# Side-chain mutations in a minibinder against ribosomal protein uL29

The target, large ribosomal subunit protein uL29 from unclassified Elusimicrobiota, presents a helical site where hydrophobic side chains lie among charged and amide groups. A binder has to cover the nonpolar surface while leaving the polar groups with either water or a suitable partner. Every structure and binding outcome described here comes from computational prediction, not measurement.

Target sequence: MADKKKTPTQEKSTMAAVELGTELRQALEKRAKLEFQHQVTPLKNPLELRFLRREIARLKTHIRMKEAAK

Starting minibinder, 76 residues: DLEVSPEMSTAEQLATMSLRVVRDARRNGMSFRRLDRILRYGRAFQRFVRDSPAARRMLRNALRRLERLVERVKAQ

Each mutant carries a single mutation in the binder and is compared with the reference, the best design up to that point.

## Gly42Met

The Gly42Met mutant is predicted to bind more weakly than the starting design. Gly42, in binder helix 2, only grazes target Phe36. The mutant cannot be placed on the target with confidence, so its contacts are unknown, although a long side chain may simply lack room here. Glycine stays.

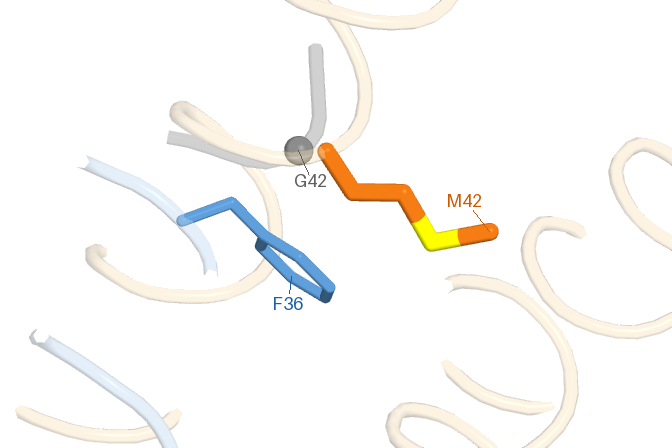
Gly42Met beside target Phe36, with the old side chain in gray, the new one in orange and target residues in blue. Throughout, dashed lines are the polar contacts of just the one model drawn; the text counts only contacts that most of the models share.

## Phe48Val

Applied to this binder, Phe48Val is predicted to benefit binding. Phe48, in helix 2, rests against target Leu28 and Glu29, whereas valine makes only light contact with these residues and with target Ala32. A compact side chain may fit this end of the site more easily than an aromatic ring, even though it touches less firmly. The mutant becomes the reference.

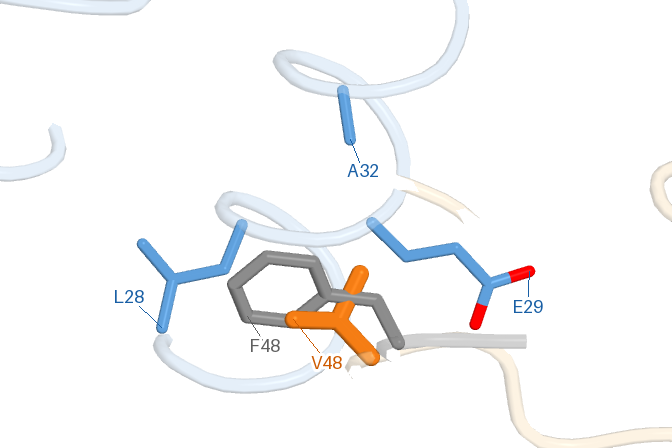
Phe48Val with target Leu28, Glu29 and Ala32.

## Ile38Val

Versus the reference, the Ile38Val mutant is expected to be the weaker binder. Ile38, in helix 2, lies against target Phe36, Gln39 and Val40. Valine, one carbon smaller, no longer reaches Val40. Binder Arg37 gains a hydrogen bond to target Gln39, but this apparently does not make up for the lost hydrophobic contact. Isoleucine is retained.

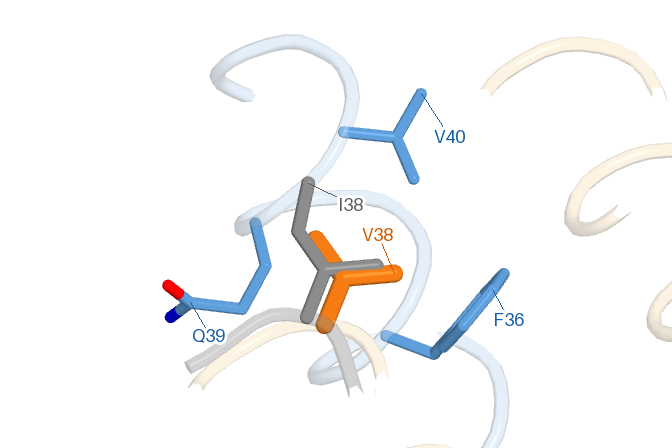
Ile38Val with target Phe36, Gln39 and Val40.

## Ile38Tyr

The Ile38Tyr mutant is predicted to be a far weaker binder than the reference. Where isoleucine fits against target Phe36, Gln39 and Val40, tyrosine gives no reliable bound arrangement. Its rigid, hydroxyl-bearing ring may be too large for the space, though there are no new contacts to confirm this. The mutation is dropped.

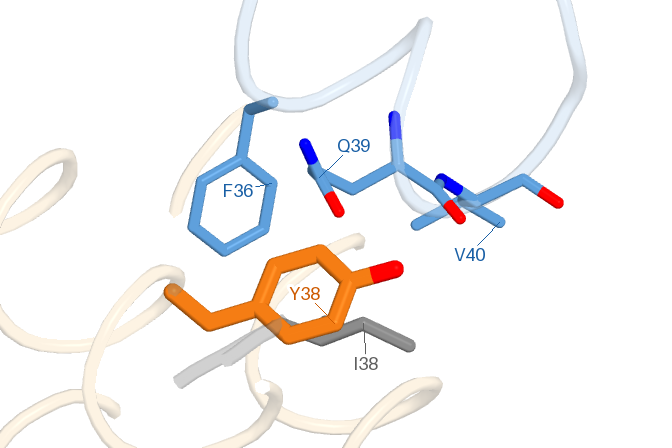
Ile38Tyr with target Phe36, Gln39 and Val40.

## Thr10Ser

Thr10Ser is expected to yield a tighter binder. At this position in helix 1, both threonine and serine lie against target Lys33, so the contacts do not explain the gain. Serine keeps the hydroxyl and sheds the branching methyl group, which might let it settle more freely beside the lysine. Ser10 joins Val48 in the reference.

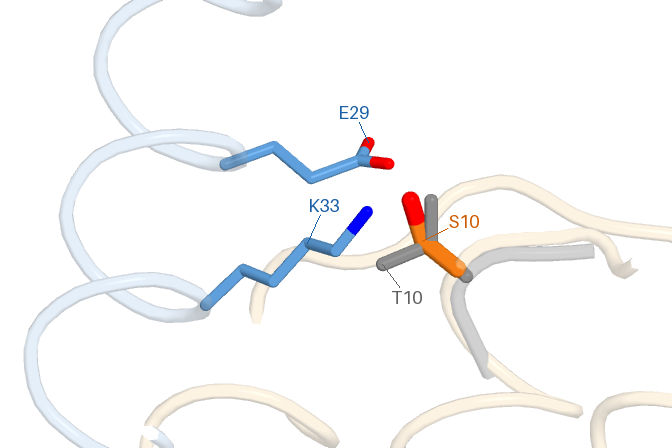
Thr10Ser with target Glu29 and Lys33.

## Ser18Tyr

The Ser18Tyr mutant is predicted to show much weaker binding than the reference. Ser18, in helix 1, just brushes target Phe36. With tyrosine the binder shifts on the target, and the new ring makes only a glancing contact with target Ala32.

Binder Leu14 trades target Phe36 for Ala32, and binder Ser10 gains packing and a hydrogen bond with target Glu29. Meanwhile, binder Met17 and Val21 lose target Gln37 and Val40, respectively. The likely reading is that the ring cannot fit near Phe36 and displaces the helix from its hydrophobic partners. Serine stays.

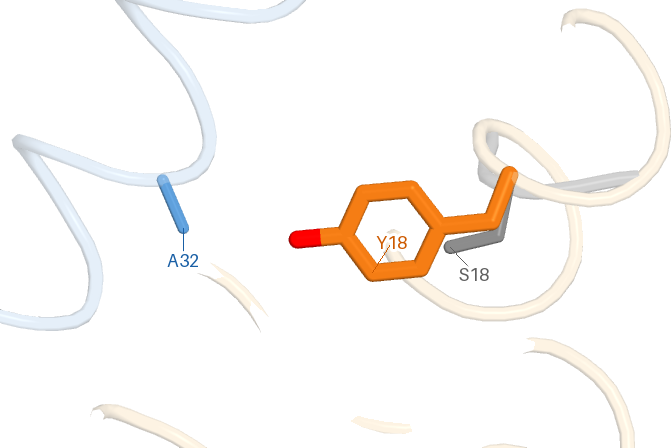
Ser18Tyr with target Ala32, showing the old binder laid onto the new pose.

## Met17Phe

In this binder, Met17Phe is predicted to be detrimental to binding. Either side chain reaches from helix 1 to target Phe36 and Gln37, but in the mutant binder Ile38 loses its contact with target Val40. Flexible methionine may allow both binder helices to seat in a way that a stiff ring does not. The reference keeps methionine.

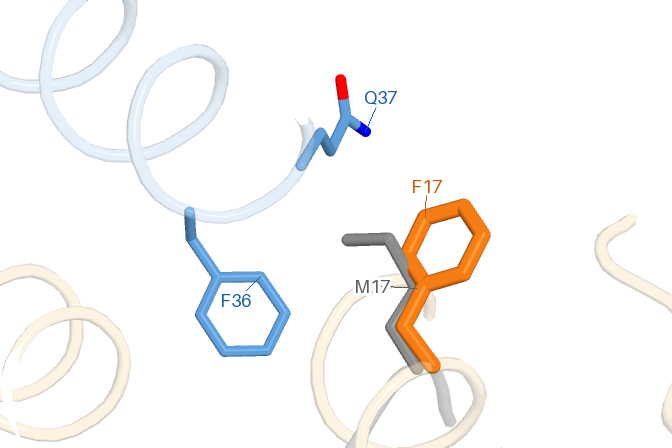
Met17Phe with target Phe36 and Gln37.

## Ser10Asp

Compared with the reference, the Ser10Asp mutant is expected to be an equally good binder. Aspartate preserves serine's packing against target Lys33 and adds a salt bridge to it, but also brings a negative charge close to target Glu29. The attraction and repulsion plausibly cancel, so a new salt bridge has to be judged together with the neighboring charges. Ser10 remains.

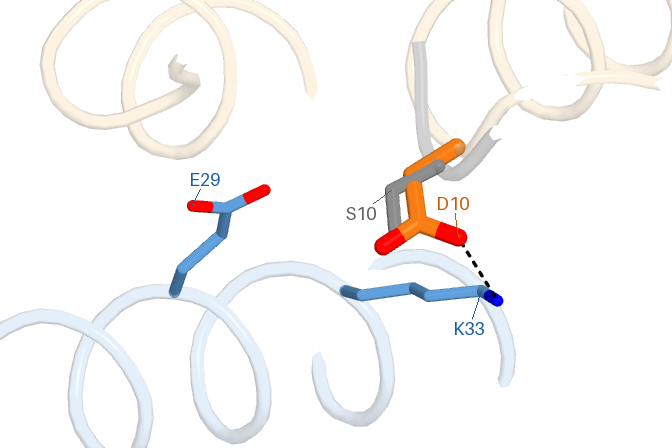
Ser10Asp with target Glu29 and Lys33.

## Leu14Ile

The Leu14Ile mutant is modelled as a stronger binder than the reference. Both isomers project from helix 1 onto target Lys33 and Phe36, so no new partner accounts for the difference. Moving the branch nearer the backbone may give a closer fit to the aromatic ring and the hydrocarbon stem of the lysine. Ile14 is carried forward with Ser10 and Val48.

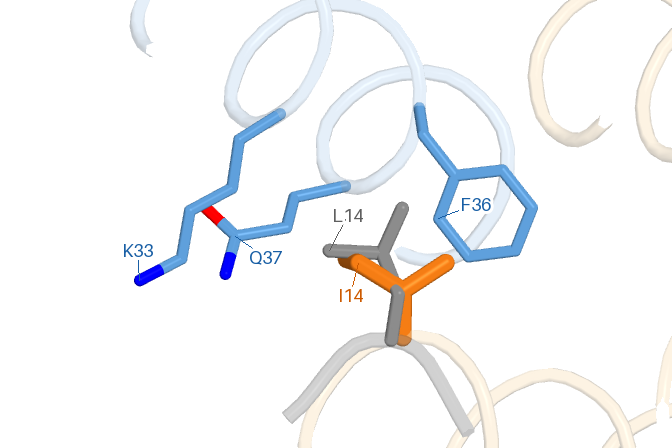
Leu14Ile with target Lys33, Phe36 and Gln37.

## Ile14Gln

Ile14Gln, applied to the new reference, is predicted to yield a looser binder. Glutamine still contacts target Phe36, but replaces isoleucine's packing against target Lys33 with a hydrogen bond to that residue's backbone. The bond probably does not repay the cost of removing an amide from water and giving up nonpolar contact. Isoleucine is kept.

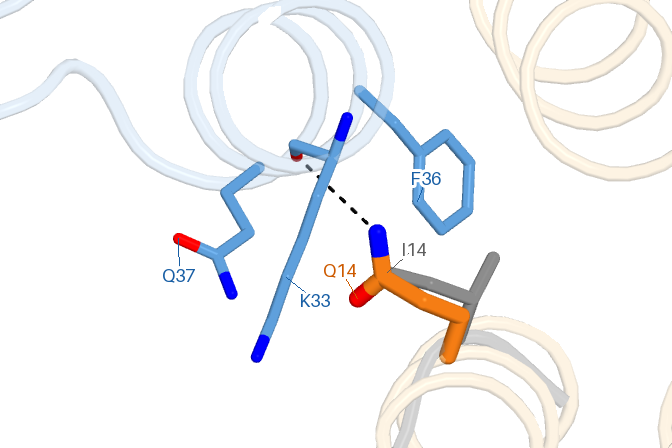
Ile14Gln with target Lys33, Phe36 and Gln37.

## Tyr41His

The Tyr41His mutant is expected to bind on par with the reference. Tyr41, in helix 2, lies across target Glu35, Phe36 and Gln39, and histidine meets the same residues. A smaller flat ring with polar atoms seems to suit this partly polar surface equally well. The reference retains tyrosine.

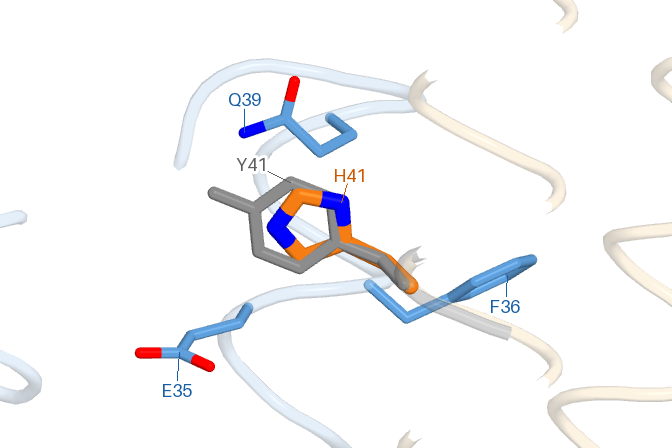
Tyr41His with target Glu35, Phe36 and Gln39.

## Gly42Thr

Gly42Thr is predicted to be highly detrimental to binding. Threonine presses against target Phe36, which glycine only skims, so added contact accompanies a worse outcome. Taken with the methionine mutant, this suggests that the absence of a side chain leaves room for the target's ring and lets binder helix 2 approach closely. Gly42 stays.

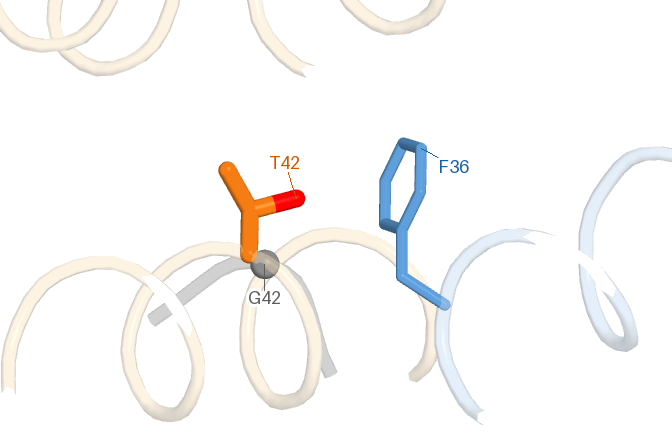
Gly42Thr with target Phe36.

## Val48Leu

Against the reference, the Val48Leu mutant is modelled as the weaker binder. In the current reference Val48 sits against target Glu29, and leucine extends to target Leu28 as well, as phenylalanine does in the starting design. Both larger residues fare worse than valine, which suggests that a compact fit matters more here than reaching Leu28. Valine is retained.

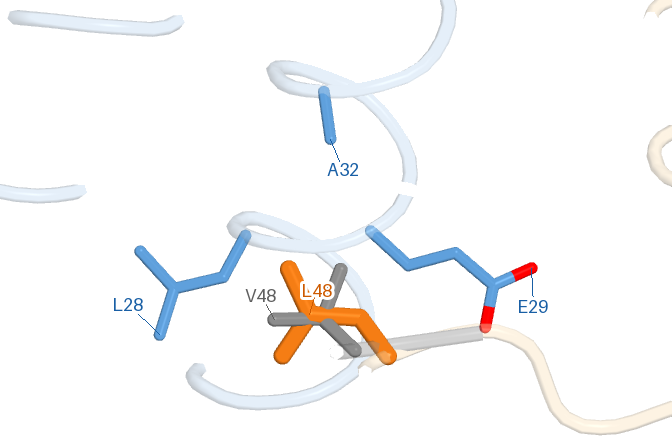
Val48Leu with target Leu28, Glu29 and Ala32.

## Arg34Asn

The Arg34Asn mutant is no different from the reference in predicted binding. Arg34, in helix 2, donates a hydrogen bond to the backbone of target Val40, while the shorter asparagine makes no lasting contact with the target. The bond appears to contribute little, perhaps because water can replace it at the edge of the site. Arginine remains.

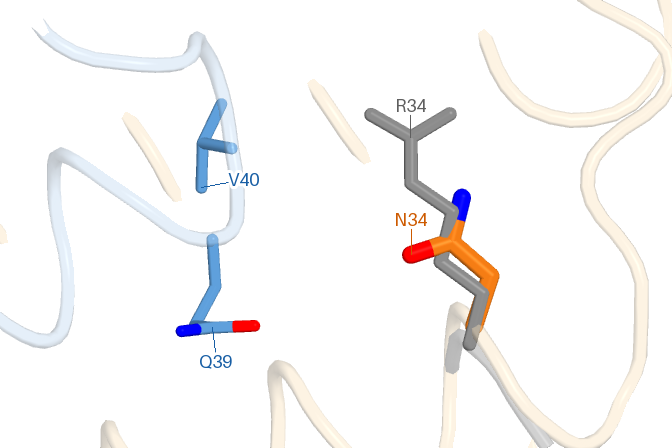
Arg34Asn with target Gln39 and Val40.

## Gln13Asn

Gln13Asn is expected to yield a binder equivalent to the reference. Gln13, in helix 1, forms a hydrogen bond with target Lys33. Asparagine, one methylene shorter, loses it and only brushes target Lys33 and Gln37. A bond between two flexible, easily hydrated side chains may offer little net benefit. Glutamine stays.

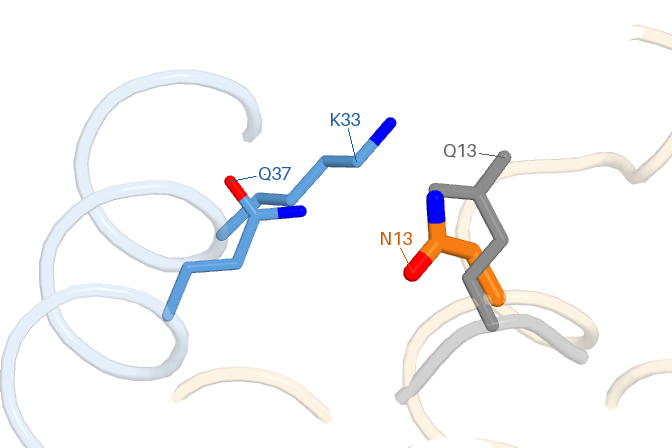
Gln13Asn with target Lys33 and Gln37.

## Ile38Phe

The Ile38Phe mutant is predicted to bind far more weakly than the reference. Phenylalanine keeps isoleucine's partners, target Phe36, Gln39 and Val40. However, binder Met17 and Val21 lose their packing against Val40, and binder Arg34 loses its hydrogen bond to that residue's backbone.

The ring seems to prop this end of the interface open. Because tyrosine also fares very poorly, bulk is a likelier problem than polarity, while the valine result argues against going smaller. Ile38 is kept.

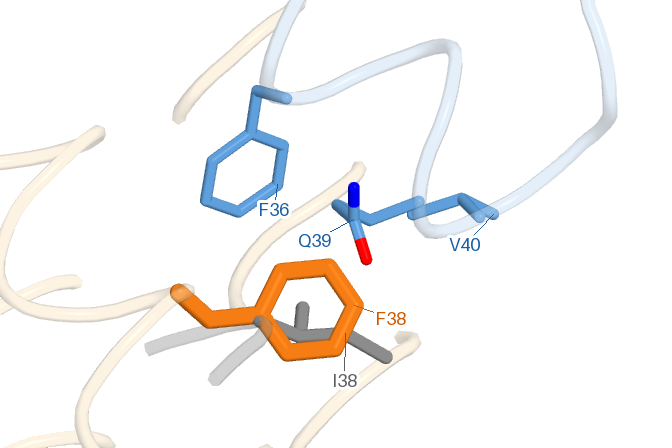
Ile38Phe with target Phe36, Gln39 and Val40.

## Arg50His

Applied to this binder, Arg50His is predicted to be neutral for binding. Arg50, in a binder loop, places its positive charge near target Arg25 and makes a backbone hydrogen bond to target Glu29. Histidine removes the pairing of like charges and preserves the bond. The repulsion is presumably mild, perhaps because solvent screens it. The reference is unchanged.

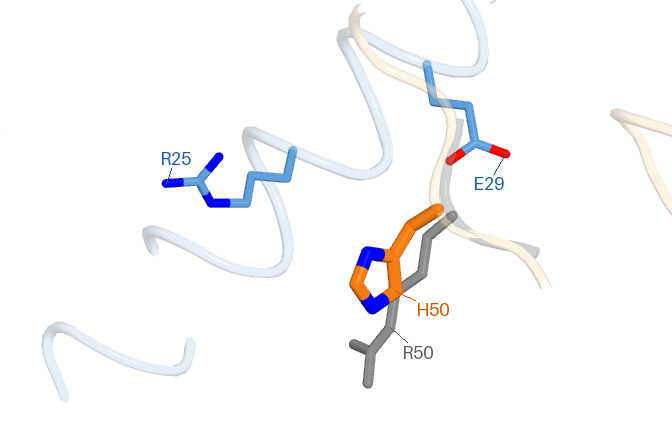
Arg50His with target Arg25 and Glu29.

## Thr10Ser, Leu14Ile and Phe48Val combined

The best design in the series carries Thr10Ser, Leu14Ile and Phe48Val. It is predicted to bind far better than the starting design, and its interface is modelled with confidence.

Final sequence: DLEVSPEMSSAEQIATMSLRVVRDARRNGMSFRRLDRILRYGRAFQRVVRDSPAARRMLRNALRRLERLVERVKAQ

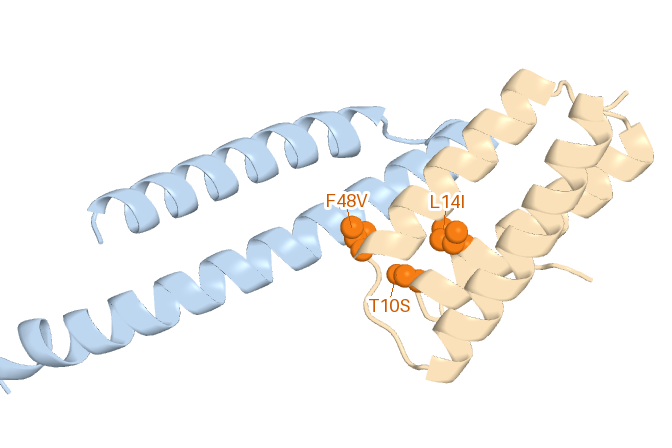
The whole final complex, with the target in pale blue, the binder in pale orange and the side chains that differ from the start as orange spheres.

## What the target favors in a binder

The predictions favor closely fitted nonpolar side chains around target Phe36 and Val40. Among the residues tried, isoleucine is preferred at binder positions 14 and 38, and methionine at 17. Binder position 41 accepts either a tyrosine or a histidine ring. Binder Val21 and Phe45 also line the interface, against target Val40 and target Ala32 and Lys33 respectively, but their preferences are untested.

Small binder residues are favored beside target Phe36, with glycine at 42 and serine at 18. Toward target Glu29 and Lys33, the predictions favor valine at binder position 48 and serine, or equally aspartate, at 10. The polar binder positions 13, 34 and 50 each tolerate the one substitution tried.

The predictions argue against aromatic rings at binder positions 17, 18 and 38, an added side chain at 42, a larger residue at 48, a shorter one at 38 and an amide at 14. Overall, they reward a good match in size and shape more than additional contacts or individual polar bonds.